# A nanobody against an Impact N-terminal domain

The binder, a nanobody, covers a patch of strands, a loop and neighbouring helices on the Impact N-terminal domain-containing protein from Saccharomycetales, mainly using CDR2 and CDR3. Every structure and binding effect described here comes from prediction rather than measurement. Numbering is sequential along each chain, with no antibody scheme.

Target: MNESELLVDRKSKFQGRCCTLTNRTKIDEILQNLLENDKRVRKASHPHMYAWRIGATEQGSSDNGENGAGQRLLTLLHQANVVNVLVIVTRWYGGIPLGSSRFRHISSTAVASLKKGGFLP

Starting nanobody: QVQLQESGGGLVQAGGSLTLSCAVSGLTDDNYAIGWFRQAPGKEREFVAAILLSLGLKYYTDSVKGRFTISRDNAKNTVFLQMNSLKPEDTAVYYCAAQRLKNNFLTADPEYFDYWGQGTQVTVSS

Predicted complex (target, then binder):
């Protein structure tokens, strides 16, 4: 998977990941493999906030306990016209509420991973 | 008790335009996609367009993109399909349909749409 750099704000940490997705039934396997292969992700407060698109007409998202995160990621994919992709953001909560800044970090780490993956210029 | 009623079908010459309307009632919240399917004689029902009510995001099948526009009247719970540059291949019965969403999941598969209108005929003559 293509990974962003770790973003740190007030001890909270964020990391974006993305990969090609052409079959929605593979999402659970991808998430399980992420959890099995990365001990730090298993300890995250929100291991896999995600959104996905396949072609023009299939999509989905998950907040993974962070209200609004999945919607933000899905809107990002739609506005950028990125398809055949799964984007995932992991957050480690640092003890200090971030308010609206958390959505900026979710978006910026997702975008960074998409650029590394060649889904964005 | 979601109910859908289409109107606006008819006969039109190729290159012409029509607007279909779907009156929607009985929604329990904004977690729905409202969309249009069409079925030509002897063909399977095919996805045309949809709008997500909560996010306002719009989706089109490739063959209609740039020619058709889906929209919603915020005051009347009415969804419109504006069809421009019509072709004989657009001839079909057009159905309004609704899918209740979880986690913003949308697919073009008609099996995931639980509520359907009666259909309205659109005929495009050459």
């Amino acid at each position: 998977m293509n990974e962003s750099e770790l973003l740190v704000d007030r001890k909270s940490k964020f990391q974006g990941r993305c990969c090609t997705l052409t079959n929605r039934t593979k999402i659970d396997e991808i998430l399980q493999n992420l959890l099995e292969n990365d001990k730090r992700v298993r300890k995250a407060s929100h291991p896999h906030m995600y959104a996905w698109r396949i072609g023009a007409t299939e999509q989905g998202s998950s907040d993974n306990g962070e209200n609004g995160a999945g919607q933000r990621l899905l809107t990002l994919l739609h506005q950028a016209n990125v398809v055949n992709v799964l984007v995932i953001v992991t957050r480690w909560y640092g003890g200090i509420p971030l308010g609206s800044s958390r959505f900026r970090h979710i978006s910026s780490t997702a975008v960074a991973s998409l650029k590394k993956g060649g889904f964005l210029p | 008790q979601v109910q859908l009623q289409e109107s606006g079908g008819g006969l039109v010459q190729a290159g012409g335009s029509l607007t279909l309307s779907c009156a929607v009632s009985g929604l329990t919240d904004d977690n729905y996609a409202i969309g249009w399917f069409r079925q030509a004689p002897g063909k399977e029902r095919e996805f045309v367009a949809a709008i997500l009510l909560s996010l306002g995001l719009k989706y089109y099948t490739d063959s209609v993109k740039g020619r058709f526009t889906i929209s919603r009247d915020n005051a009347k719970n009415t969804v419109f399909l504006q069809m421009n540059s019509l072709k004989p291949e657009d001839t079909a019965v057009y159905y309004c349909a609704a899918q209740r969403l979880k986690n913003n999941f949308l697919t073009a598969d008609p099996e995931y749409f639980d509520y359907w209108g009666q259909g309205t005929q659109v005929t495009v003559s050459s």

Mutations are always in the binder, and each variant is built on and compared with the running best, initially the starting design.

## CDR2 and CDR3 across the helices and strands

The first variant combines L57Y and F105L. The binder's Leu57 packs against the target's helical His78, and its Phe105 against the target's Arg24 and Trp52. Against the target, the pair makes for a much worse predicted binder and is dropped. No reliable bound structure emerges. Tyrosine may crowd the helix, or leucine may be a poor substitute for a flat ring beside arginine and tryptophan.

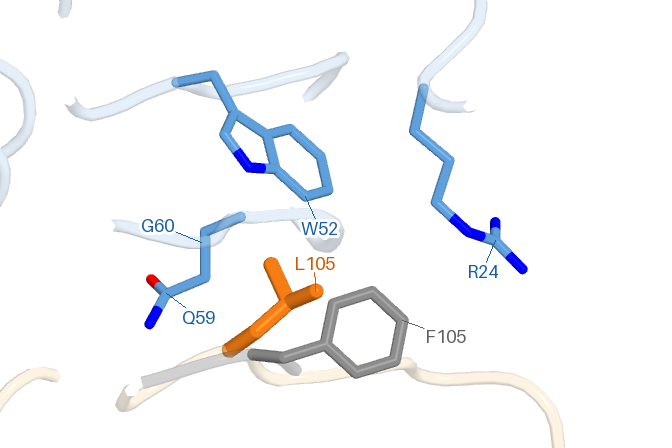
F105L, overlaid on the earlier pose near the target's Arg24 and Trp52, with the old side chain gray, the new one orange and target residues blue. Here and below, any dashes link polar atoms that lie close in one sampled model; the text follows the consensus of the predictions, so the two can differ.

L52M changes a CDR2 leucine that only grazes the target's Gln59. The variant's predicted affinity, set against the running best, comes out ahead, and Met52 is carried forward. It still grazes Gln59 and now also brushes the target's Leu74, so a longer, flexible hydrophobic chain probably reaches the helix more easily.

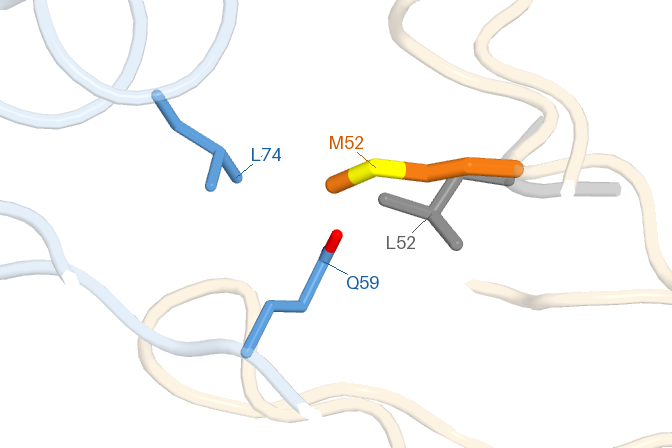
L52M with the target's Gln59 and Leu74.

Next come K58T, L106I and D114S. The backbone of Lys58 hydrogen-bonds to the target's His78, Leu106 packs on the target's Gln59 and pairs with it backbone to backbone, and Asp114 has no lasting contact. Introduce all three and what you get is an improvement in predicted binding, so they are kept. Ile106 preserves both contacts, while Thr58 and Ser114 make no stable ones. The binder's Met52 settles onto Leu74 and its Thr107 bonds to the target's Glu58, though its Ala108 loses a backbone bond to the target's Thr57. Isoleucine's liking for strand geometry may help, but no single mutation can be credited.

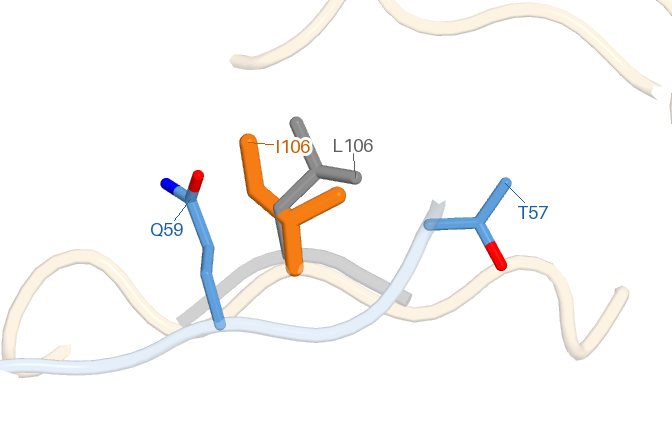
L106I with the target's Thr57 and Gln59.

L57D and N104D add two acidic side chains. Leu57 rests on the target's His78, while Asn104 hydrogen-bonds to the target's Ser61 and, through its backbone, Gln59, and packs on Leu74. The pair makes for a far worse binder in the prediction and is set aside. The model finds no convincing pose. Burying a charge where leucine lay against the helix is a plausible cost, though this variant cannot separate the two changes.

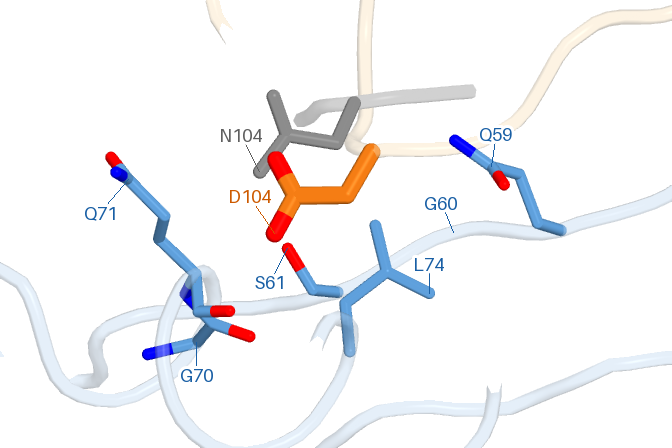
N104D, overlaid on the earlier pose near the target's Gln59, Ser61 and Leu74.

## The flanks of CDR3 and the target strand

Q99M and E111S replace CDR3 residues with no persistent target contact. The computed affinity comes out ahead of the running best, and both are retained. Neither new residue engages the target, and Met52 loses its packing on Leu74, so the contacts do not explain the gain.

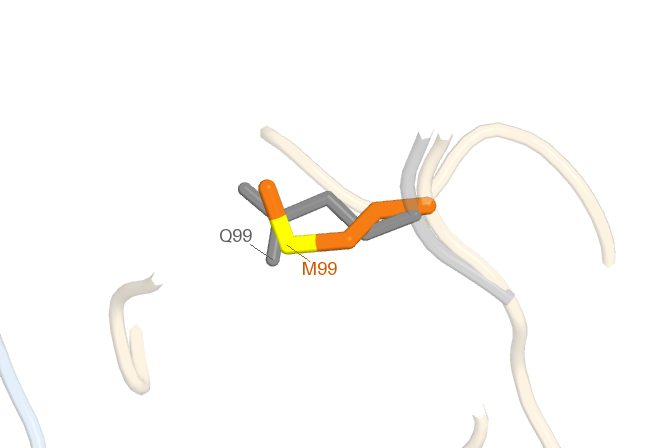
Q99M, with no target residue close enough to draw.

Y59N comes with F113W. The binder's Tyr59 packs on the target's Thr57, Gln59 and His78 and hydrogen-bonds to Gln59, whereas Phe113 has no regular contact. Introduce these and predicted binding improves, giving a new running best. Asn59 keeps the bond to Gln59 and adds one to the backbone of the target's Ala56, and the binder's Met52 and Leu57 both gain packing on Leu74. The compact amide may let CDR2 sit more snugly, although Trp113, which stays off the target, could contribute indirectly.

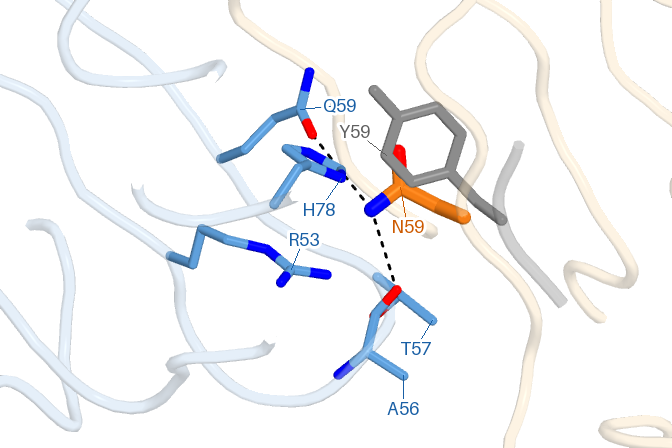
Y59N with the target's Ala56, Thr57, Gln59 and His78.

N104D on its own alters the asparagine that meets the target's Gln59, Ser61 and Leu74. It makes for an essentially unchanged binder in the prediction, so Asn104 stays. Aspartate keeps those contacts and adds a hydrogen bond to Gln71 and packing on Ser61 and Gln71, with no net benefit. Its similar shape apparently suffices, which points to L57D as the likelier problem in the earlier pair, although the background has since changed.

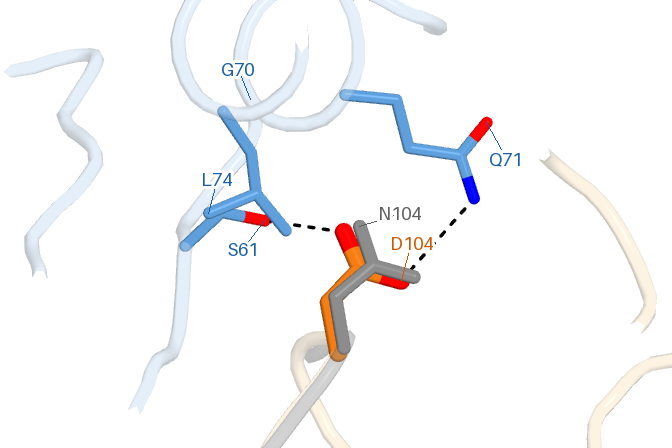
N104D with the target's Ser61, Gln71 and Leu74.

N59D and I106G alter the asparagine bonded to the target's Ala56 and Gln59 and the isoleucine lying along Gln59. This variant's predicted affinity falls far behind the running best, and it is discarded. There is no dependable pose to inspect. Aspartate normally cannot donate a side-chain hydrogen bond as asparagine does, and glycine removes packing and loosens the backbone, so either could be responsible.

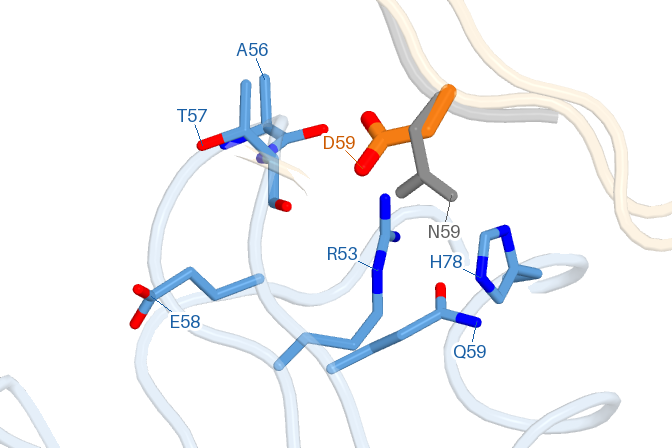
N59D, overlaid on the earlier pose near the target's Ala56, Glu58 and Gln59.

## The Arg24 patch and the middle of CDR3

N59S and F105R change that same asparagine and the ring resting on the target's Arg24 and Trp52. Introduce both and you get a decline in predicted binding, so neither is kept. Ser59 holds the Ala56 bond but loses Gln59. Arg105 packs on Arg24, bringing like charges together, and leaves Trp52. The binder's Tyr112 also loses its bond to Arg24, while its Ala108 gains a backbone bond to the target's Glu58. Repulsion and the shorter reach of serine may both count.

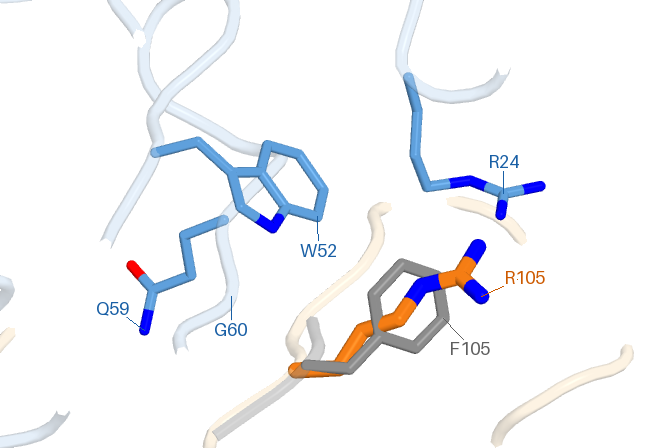
F105R with the target's Arg24 and Trp52.

N104S is paired with A108Q. Asn104 contacts the target's Gln59, Ser61 and Leu74, and Ala108 lightly brushes its Thr57 and Glu58. Against the target, this makes for a much poorer predicted binder, and the running best stands. With no trustworthy structure, the cause is uncertain: serine may be too short to replace asparagine, or glutamine too large beside the strand.

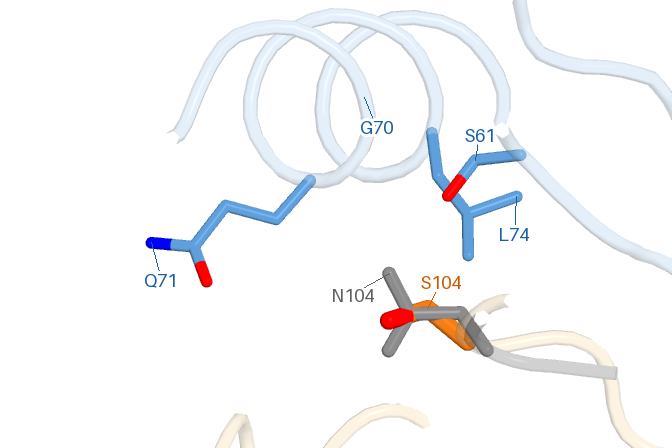
N104S, overlaid on the earlier pose near the target's Ser61, Gln71 and Leu74.

L57Y, N59D and F105L are then combined. Leu57 now lies across the target's Leu74, Thr75 and His78, Asn59 bonds to its Ala56 and Gln59, and Phe105 covers its Arg24 and Trp52. The modelled affinity comes out far behind, and none is adopted. Again no credible pose forms. Each mutation has already appeared in a variant that fared similarly, but never alone, so blame cannot be assigned.

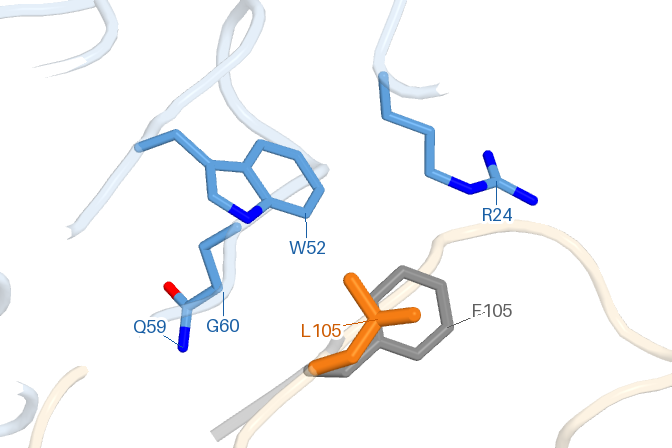
F105L, overlaid on the earlier pose near the target's Arg24 and Trp52.

## CDR2 along the helix

M52D and N59Y replace the methionine on the target's Leu74 and the asparagine bonded to its Ala56 and Gln59. Introduce the pair and predicted binding declines steeply, leaving the running best in place. Asp52 only skims Gln59. The restored Tyr59 bonds to Gln59 and packs on it and His78, but misses Ala56. The binder's Thr58 gains a backbone bond to His78, while Leu57 leaves Leu74 and Thr107 loses its bond to Glu58. Stripping hydrophobic cover from Leu74 probably adds to any cost of the tyrosine.

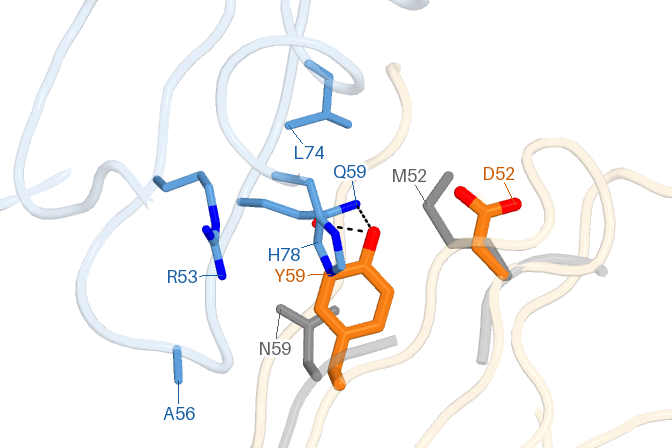
M52D and N59Y with the target's Ala56, Gln59, Leu74 and His78.

N59H changes only the asparagine linking the target's Ala56 and Gln59. It makes for a worse predicted binder and is not kept. His59 bonds to and packs on Gln59, but the Ala56 bond goes, as does Met52's packing on Leu74. Histidine and tyrosine reach Gln59 and serine reaches Ala56, which suggests that asparagine's advantage lies in bonding to both.

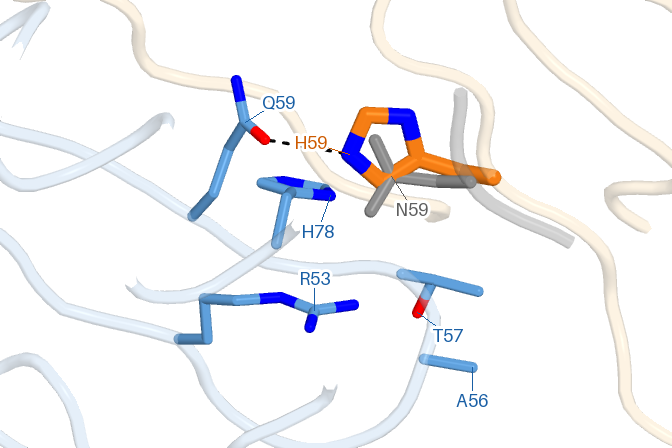
N59H with the target's Ala56, Gln59 and His78.

## The helix face and the CDR3 tip

L57F, N103Y and A108S come together. Leu57 packs on the target's Leu74, Thr75 and His78, Asn103 pairs backbones with its Ser61, and Ala108 grazes its Thr57 and Glu58. The predicted affinity comes out far behind the running best, and all three are dropped. Phe57 and Tyr103 keep their predecessors' contacts, and Ser108 even adds hydrogen bonds to Glu58, though Met52 slips off Leu74. The added bulk may strain the fit, but the contacts hardly explain so large a loss.

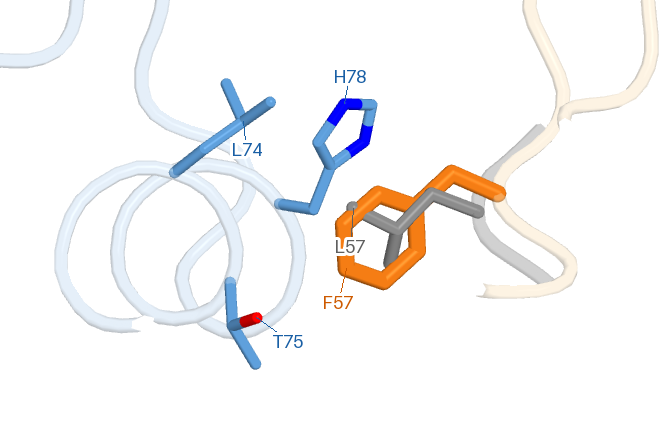
L57F with the target's Leu74, Thr75 and His78.

F105K alone replaces the ring on the target's Arg24 and Trp52. Introduce it and what you get is a large decline in predicted binding, so Phe105 stays. Lys105 packs on neither residue and puts a positive charge near Arg24. The binder's Asn104 loses its backbone bond to the target's Gln59, while Ala108 gains one to Glu58. Lost ring packing is the likely cost, shared with the leucine and arginine variants, and repulsion probably compounds it here.

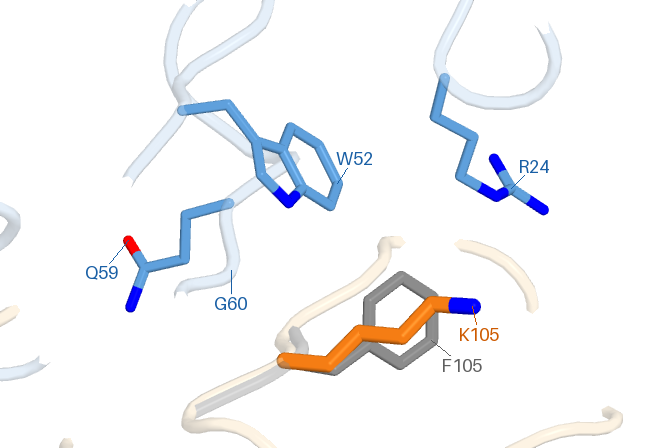
F105K with the target's Arg24 and Trp52.

## The assembled interface

The best design overall carries L52M, K58T, Y59N, Q99M, L106I, E111S, F113W and D114S. It is predicted to bind far better than the start, with a confidently modelled interface.

Final nanobody: QVQLQESGGGLVQAGGSLTLSCAVSGLTDDNYAIGWFRQAPGKEREFVAAIMLSLGLTNYTDSVKGRFTISRDNAKNTVFLQMNSLKPEDTAVYYCAAMRLKNNFITADPSYWSYWGQGTQVTVSS

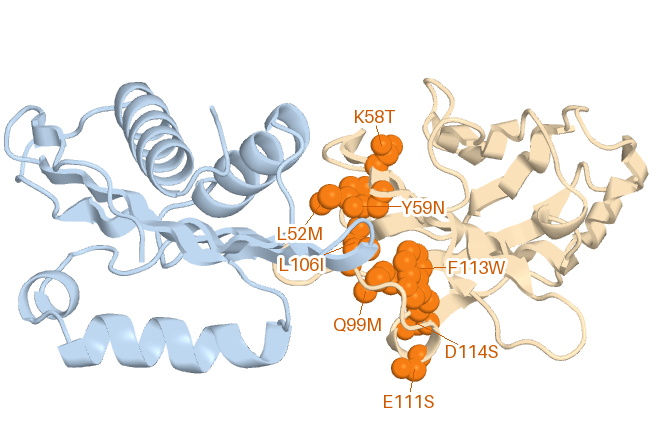
The whole final complex, with the target pale blue, the binder pale orange and side chains that differ from the start as orange spheres.

## What the target wants

The predictions favor a CDR3 that lies along the target's strand, with binder positions 103 and 106 pairing backbones with Ser61 and Gln59. Position 106 suits isoleucine or leucine, 104 takes asparagine or aspartate, and Thr107 bonds to the target's Glu58. Phe105 supplies a neutral ring for the target's Arg24 and Trp52, with the binder's Tyr112 also bonding to Arg24.

In CDR2, they favor flexible or branched hydrophobic chains against the helix: Met52 on the target's Leu74, Leu55 on Gln71, and Leu57 across Leu74, Thr75 and His78. Asn59 bridges the target's Ala56 and Gln59, and framework Phe47 covers its Thr57.

The best-supported things to avoid are positive charge at binder position 105 and a side chain at 59 that makes only one of asparagine's bonds. Aspartate at 52, 57 or 59, aromatics at 57, serine at 104 and glycine at 106 are also suspect, though each appears only alongside other mutations.